# Side-chain replacements in a minibinder against MXAN_1931

The target is MXAN_1931, a nucleoid-associated protein from Myxococcus xanthus.

Target sequence: MPGVDLNYFIRQANKLTEKIEERKQQLAEESVEAKAGDGRVTVVANGIQEIRSIKIDKEAIDPNDTSMLEDLITAAVNAALASSRQHMQRELAKISGGVKIPGIT

Starting minibinder, 88 residues: SNVFAKPLQEFENFKDAVQALQAGESFARVIRSLRSVLSRLRSQLRSLRRQLRRSDDEEEREDLRIAIRFAENLIDIIEGFIEAIESQ

The site spans two helical stretches of the target and their adjoining loops. The first stretch, from Leu6 to Lys24, presents mostly nonpolar side chains. The second, from Gln86 to Lys94, surrounds Leu92 and Ala93 with long polar and basic side chains and leads into a glycine-rich loop. The binder meets the site with helices 1 and 3.

All structures and changes in binding are computed, not measured. Each variant is made from and compared with the reference, the best design up to that point. Below, residues belong to the binder unless assigned to the target.

## 1. Gln22Glu and Asn73Asp

Modeling suggests that, with Gln22Glu and Asn73Asp, the binder loses much of its affinity. In the reference, Gln22 in helix 1 rests against target Ile10, and Asn73 in helix 3 hydrogen-bonds to the backbone of target Gly97. Both replacements turn a neutral amide into a carboxylate, which cannot donate a hydrogen bond. The variant cannot be placed reliably on the target, so its contacts offer no explanation, and it is dropped.

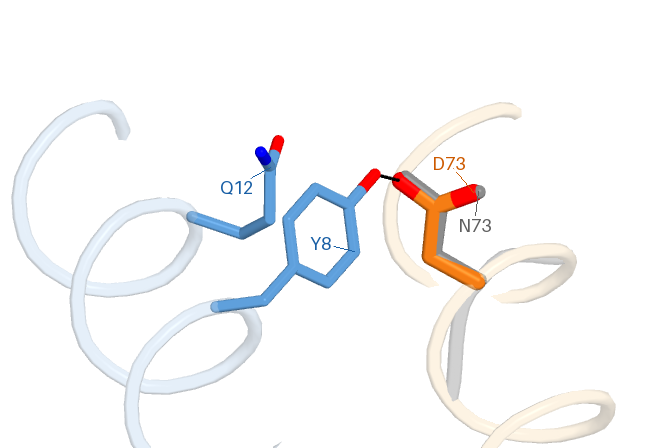
Asn73Asp near target Tyr8 and Gln12, with the old binder laid onto the new pose; the old side chain is gray, the new one orange and the target residues blue. Each close-up shows one of several predicted models, with close polar atoms joined by dashes; the text goes by what most predictions agree on, which may be fewer bonds.

## 2. Phe4Pro

Against the reference, Phe4Pro likely loses slightly on binding. Phe4, early in helix 1, lies across target Gln89, Arg90 and Ala93, whereas the compact proline reaches only Gln89. Asn73 also loses its backbone hydrogen bond. A new hydrogen bond from Asn2 to target Arg85 and a salt bridge from Glu12 to target Lys24 may soften the loss. Phe4 stays.

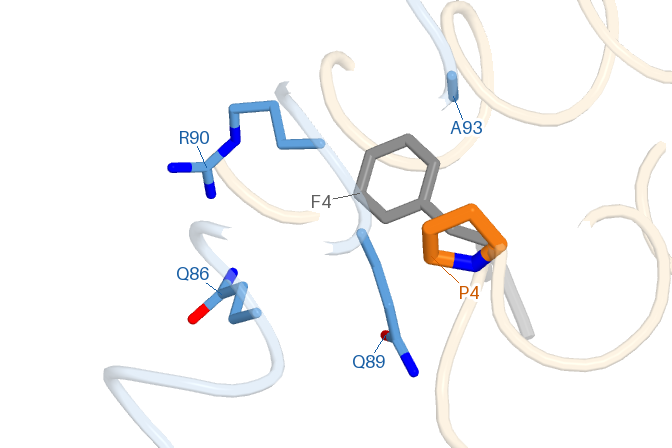
Phe4Pro beside target Gln86, Gln89, Arg90 and Ala93.

## 3. Asn73Asp and Ser87Ala

If Asn73Asp and Ser87Ala are made, the binder is predicted to bind far worse. In the reference, Asn73 bonds to the backbone of target Gly97, and Ser87, late in helix 3, only grazes target Met1 and Val4. The variant yields no dependable binding geometry and is discarded. Asn73Asp, shared with variant 1, is the natural suspect in this background, although neither variant isolates it.

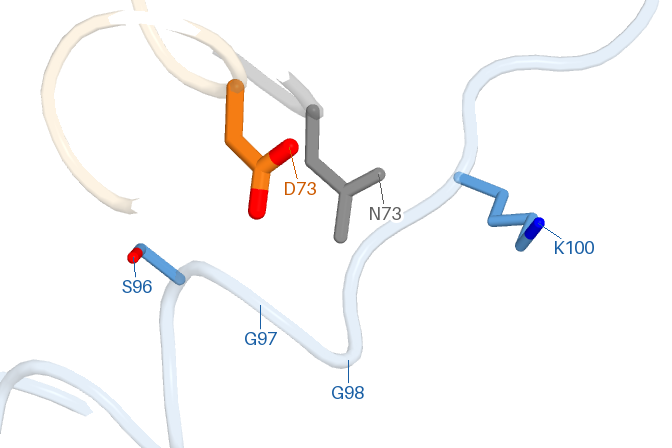
Asn73Asp beside target Ser96, Gly97, Gly98 and Lys100.

## 4. Phe4Trp

Modeling indicates that Phe4Trp lowers affinity. The larger ring stays against target Arg90 and Ala93 but leaves Gln89. Farther away, target Phe9 gains Phe14 and Ile77 as neighbors and loses Ala84. The indole may fit this helical surface less well and shift the way the binder sits. The reference is unchanged.

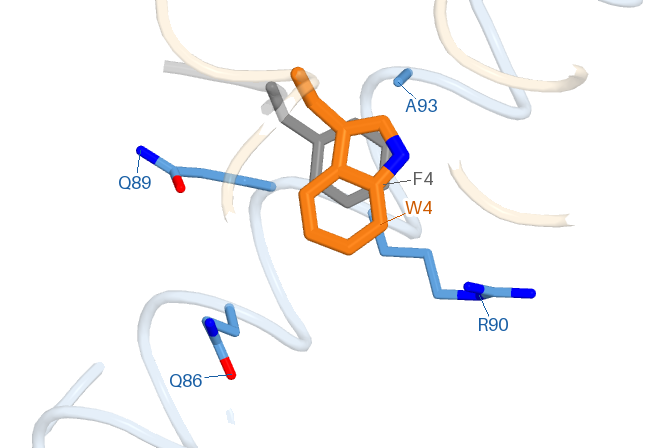
Phe4Trp with target Gln86, Gln89, Arg90 and Ala93.

## 5. Phe11Tyr and Ser87Ala

Against the reference, Phe11Tyr with Ser87Ala likely wins on binding. Tyr11 in helix 1 preserves the ring's contact with target Leu16 and Ile20 and adds a hydrogen bond to target Thr17. Tyrosine suits such a spot, where a polar group borders a nonpolar patch. Ala87 settles against target Val4, which serine only brushed. Either replacement could account for the gain, and both pass into the new reference.

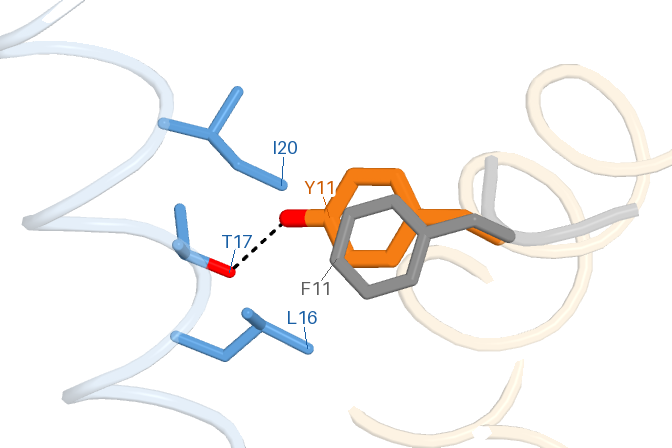
Phe11Tyr with target Leu16, Thr17 and Ile20.

## 6. Phe70Ile and Gly80Tyr

With Phe70Ile and Gly80Tyr, both in helix 3, the binder is expected to bind worse. Ile70 meets target Ala93 and Ser96, as phenylalanine did. Where glycine scarcely reached target Phe9, Tyr80 contacts target Val4, Phe9 and Ile104 and hydrogen-bonds to the backbone of target Asp5.

However, Asp63 loses its hydrogen bond to target Gln86, Ile66 leaves target Arg90, and Phe81 leaves target Ile10. The added bulk may make local contacts at the expense of the wider fit, though the smaller residue at position 70 could also matter. Neither replacement is kept.

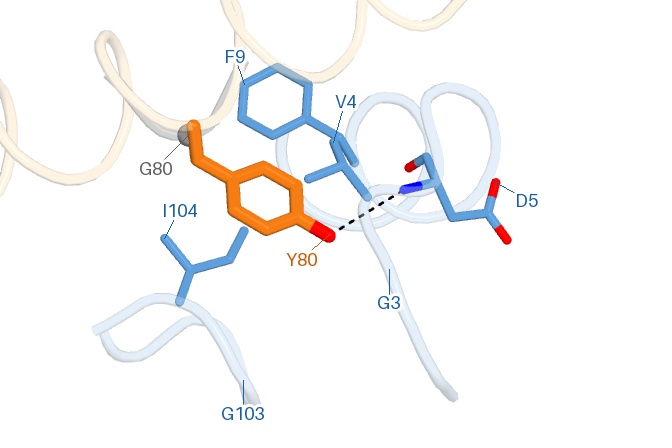
Gly80Tyr among target Gly3, Val4, Asp5, Phe9, Gly103 and Ile104.

## 7. Phe4Glu

Modeling suggests that the binder loses affinity upon Phe4Glu. A glutamate might seem a good partner for target Arg90, but it makes no lasting target contact, and the ring's packing against target Gln89, Arg90 and Ala93 disappears. A nearby opposite charge is apparently not enough to hold a side chain here. Phe4 is retained.

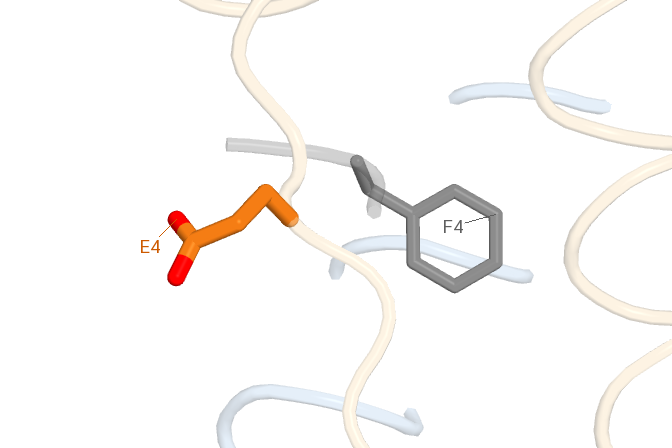
Phe4Glu, with the old binder laid onto the new pose and no target residue close enough to be drawn.

## 8. Leu8Gln, Phe14Leu, Val18Ile and Ile66Leu

Against the reference, the combination of Leu8Gln, Phe14Leu, Val18Ile and Ile66Leu likely loses by a wide margin. Gln8 remains against target Gln89 and Leu92, but brings a polar amide to a formerly nonpolar position. Leu14 gives up the contact Phe14 had with target Ala13, while Ile18 keeps its own. Leu66 holds target Ala93 and Lys94 but releases Arg90.

The hydrogen bonds from Tyr11 to target Thr17 and from Asp63 to target Gln86 also vanish. Poorer fit along both binder helices plausibly adds up, and the whole set is dropped.

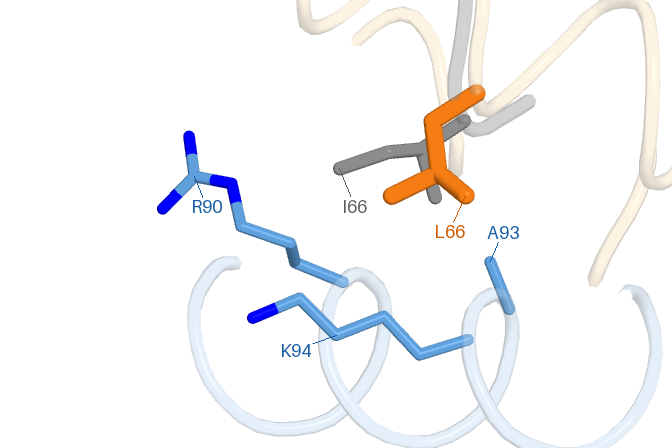
Ile66Leu with target Arg90, Ala93 and Lys94.

## 9. Phe4Leu

If Phe4Leu is made, the binder is predicted to bind worse. Leucine keeps target Gln89 and Arg90 but falls short of target Ala93, which Leu8 now contacts. Glu59 gains a salt bridge to target Arg90, while Ile66 loses that arginine and Ile85 loses target Leu6. The cost may lie in these wider rearrangements as much as in the missing ring. The reference stands.

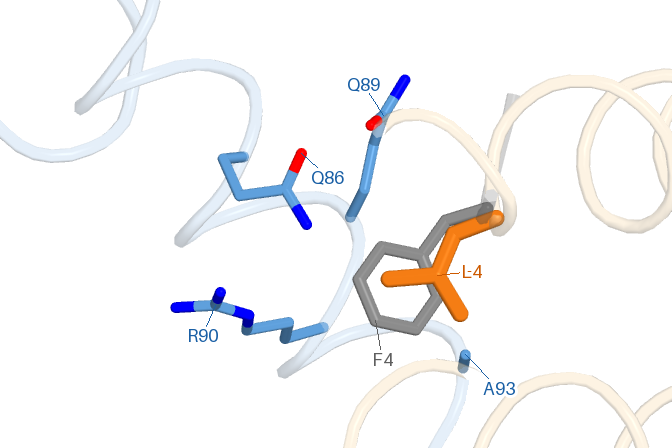
Phe4Leu with target Gln86, Gln89, Arg90 and Ala93.

## 10. Phe14His, Lys15Tyr, Phe81Met and Ile85Glu

Modeling suggests that Phe14His, Lys15Tyr, Phe81Met and Ile85Glu together cause a large loss of affinity. In the reference, Phe14 meets target Ala13, Lys15 skims target Thr17, Phe81 covers target Leu6, Phe9 and Ile10, and Ile85 adjoins target Leu6. Putting histidine and a charged glutamate against this nonpolar face is plausibly costly. The variant's placement is too uncertain to confirm that reading, and it is set aside.

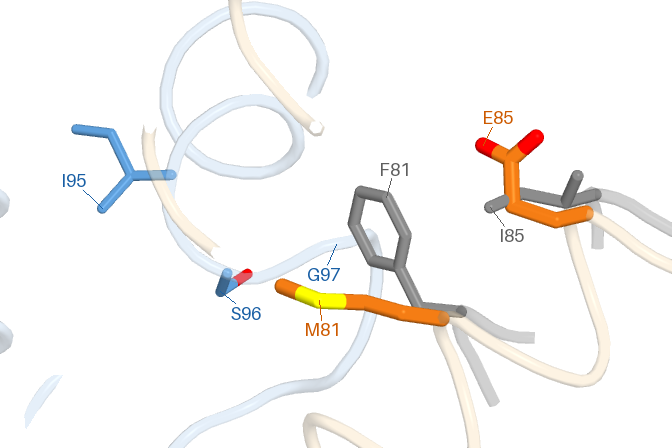
Phe81Met and Ile85Glu near target Ile95, Ser96 and Gly97, with the old binder laid onto the new pose.

## 11. Val18Leu, Gln22Trp, Arg69His and Phe81Trp

Against the reference, the variant carrying Val18Leu, Gln22Trp, Arg69His and Phe81Trp likely loses heavily on binding. Trp22 still meets target Ile10, and Trp81 still covers target Leu6, Phe9 and Ile10. His69 hydrogen-bonds to the backbone of target Gly97, where arginine had no stable partner.

Yet Leu18 only grazes target Ala13, which Phe14 also leaves. Leu21 loses target Leu6, and Tyr11 loses its bond to target Thr17. Several enlarged side chains on the same patch may pry helix 1 away. None is kept.

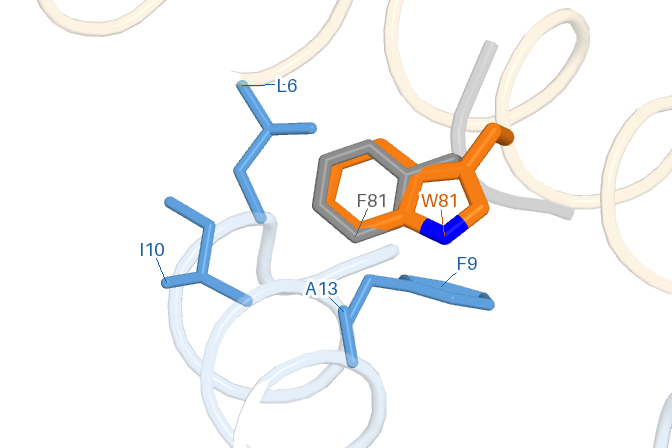
Phe81Trp with target Leu6, Phe9, Ile10 and Ala13.

## 12. Asn2Asp

With Asn2Asp, the binder is expected to bind about equally well. This loop residue lies at the rim of the interface, where asparagine brushes target Arg85 and Gln89 and aspartate brushes target Gln86 and Gln89. The new charge forms no salt bridge, and small packing shifts elsewhere appear to cancel. The reference keeps Asn2.

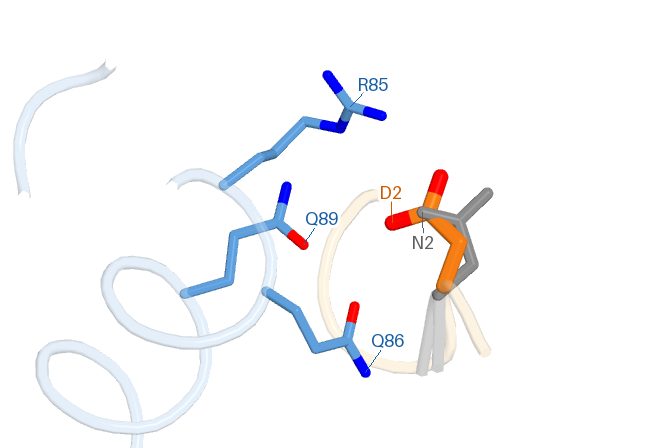
Asn2Asp near target Arg85, Gln86 and Gln89.

## 13. Asp63Glu

Modeling suggests that the binder retains its affinity upon Asp63Glu. The longer acid in helix 3 preserves the salt bridge with target Arg90 but gives up the hydrogen bond to target Gln86. That bond therefore seems dispensable, and either acid can supply the charge pairing. Asp63 stays.

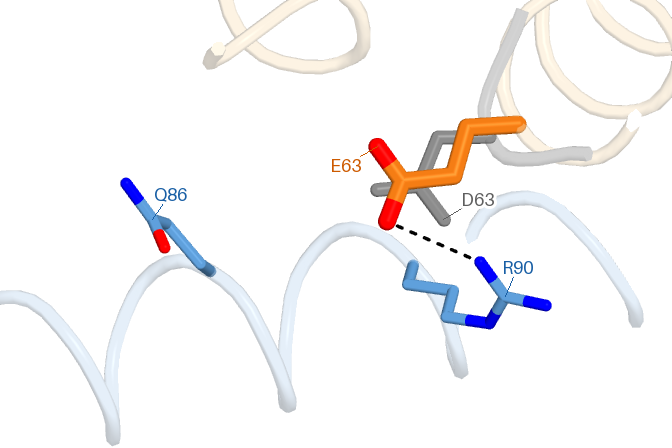
Asp63Glu with target Gln86 and Arg90.

## 14. Gln22Glu and Ala87Ser

Against the reference, Gln22Glu with Ala87Ser likely ties on binding. Glu22 lies against target Ile10 as glutamine did, and Ser87 returns to a glancing contact with target Val4. Unless the two effects offset each other, both replacements matter little. This points indirectly to Tyr11 for the gain in variant 5 and to Asp73 for the loss in variant 1. The reference is unchanged.

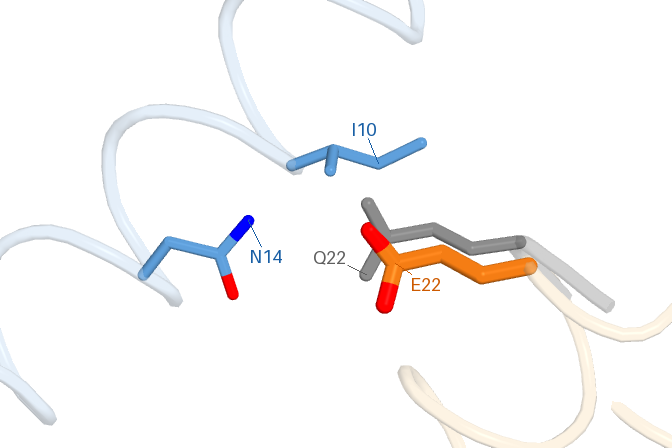
Gln22Glu with target Ile10 and Asn14.

## 15. Asn73Ile, Gly80Val, Glu83Ile and Gln88Trp

If Asn73Ile, Gly80Val, Glu83Ile and Gln88Trp are made, the binder is predicted to bind far worse. In the current reference, Asn73 hydrogen-bonds to the backbone of target Ser96, which an isoleucine side chain cannot do. Gly80 and Glu83 lightly touch target Phe9 and Val4, respectively, and the terminal Gln88 rests on target Leu6. No trustworthy arrangement emerges for this more hydrophobic variant, so the cause is unresolved and the set is dropped.

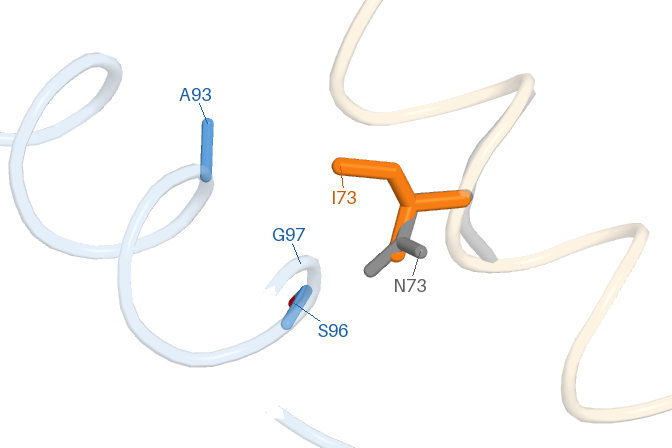
Asn73Ile near target Ala93, Ser96 and Gly97, with the old binder laid onto the new pose.

## 16. Asp16Asn, Arg69Lys, Asn73Asp and Ile77Leu

Modeling suggests that, with Asp16Asn, Arg69Lys, Asn73Asp and Ile77Leu, the binder gains affinity. Position 16 has no stable target contact before or after. Lys69 lies against target Gly97, which arginine did not hold, and Leu77 adds target Phe9 to the existing contact with target Ile101. Asp73 loses the backbone hydrogen bond and only skims target Ser96, Gly97 and Val99.

Asp73 is thus tolerated here despite its presence in variants 1 and 3. New packing at positions 69 and 77 may compensate, or Asp16Asn may balance the added charge, but no replacement is isolated. All four enter the new reference.

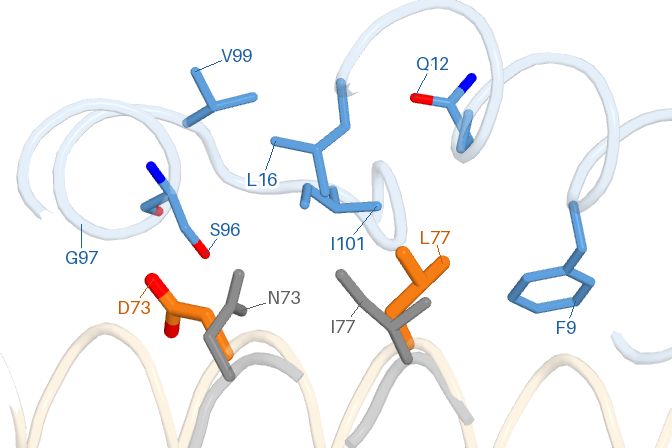
Ile77Leu and Asn73Asp with target Phe9, Gln12, Leu16, Ser96, Gly97, Val99 and Ile101.

## 17. Phe81Leu

Against the reference, Phe81Leu likely wins narrowly on binding. Phenylalanine spanned target Leu6, Phe9 and Ile10, whereas leucine meets only Phe9. In helix 1, Lys15 gains contact with target Thr17, and Leu21 moves from target Leu6 to Ile10. The reduced local packing does not explain a gain, but a smaller nonpolar side chain may let helix 1 settle better. Leu81 is carried forward.

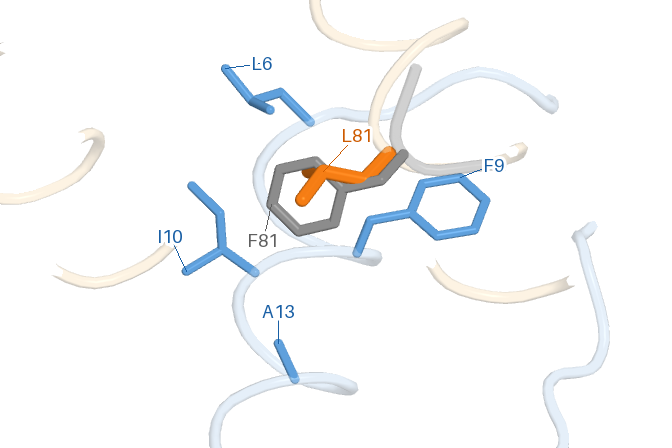
Phe81Leu with target Leu6, Phe9, Ile10 and Ala13.

## 18. Phe4Leu

If Phe4Leu is made in this reference, the binder is expected to bind about equally well. As in variant 9, leucine keeps target Gln89 and Arg90, Leu8 takes over target Ala93, and Glu59 pairs with target Arg90. This time Glu12 also forms a salt bridge with target Lys24 and nothing is lost elsewhere, which may explain why the earlier penalty disappears. Phe4 stays.

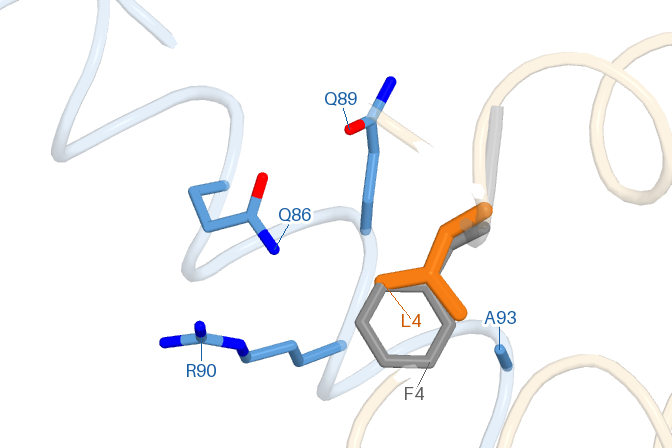
Phe4Leu beside target Gln86, Gln89, Arg90 and Ala93.

## The final design

The best design is variant 17, which carries Phe11Tyr, Asp16Asn, Arg69Lys, Asn73Asp, Ile77Leu, Phe81Leu and Ser87Ala.

Final sequence: SNVFAKPLQEYENFKNAVQALQAGESFARVIRSLRSVLSRLRSQLRSLRRQLRRSDDEEEREDLRIAIKFAEDLIDLIEGLIEAIEAQ

It is predicted to bind far better than the starting design, and its interface is modeled with confidence. In the final model, Asp73 hydrogen-bonds to target Ser96 and lies against target Gly97 and Gly98, while Leu77 meets target Val99. These details differ from those in variant 16, so individual contacts with the target loop deserve caution.

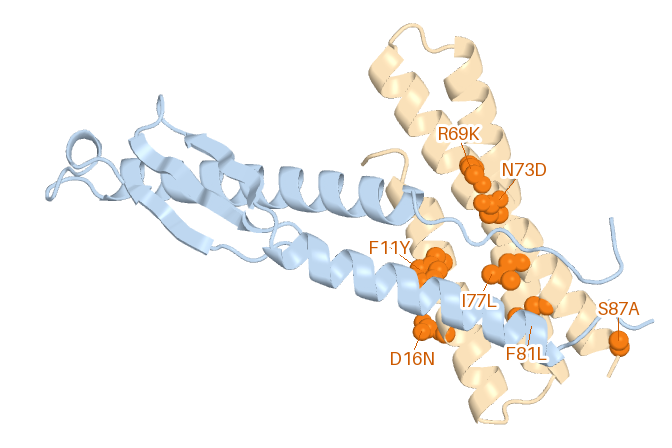
The whole final complex, with the target pale blue, the binder pale orange and the side chains that differ from the start as orange spheres.

## What the predictions favor

On the target's first helical stretch, the predictions favor a well-fitted, largely nonpolar binder surface. Tyr11 covers target Leu16 and Ile20 while bonding to target Thr17. Phe14 and Val18 meet target Ala13, Leu21 meets target Ile10, and Leu81 and the small Ala84 meet target Phe9. At position 81, leucine is slightly preferred to phenylalanine.

On the second stretch, they favor hydrophobic side chains at positions 4, 8, 66 and 70, lying along the target from Gln89 to Lys94, with either acid at position 63 to pair with target Arg90. No tested replacement surpasses Phe4, and leucine matches it only in the final background. Beside the target's glycine-rich loop, the favored combination is Lys69, Asp73 and Leu77, introduced together with Asn16. Peripheral positions 2, 22 and 87 appear to accept conservative replacements.

The predictions argue against glutamate or tryptophan at position 4 and, more mildly, proline. Variants with several replacements also warn against polar residues in place of the nonpolar ones at positions 8, 14 and 85, against added bulk at positions 18, 22, 80 and 81, and against replacing Asn73 without supporting changes. Overall, they favor side chains that let both binder helices sit on the target together over larger ones that add contacts in one place and disturb them in another.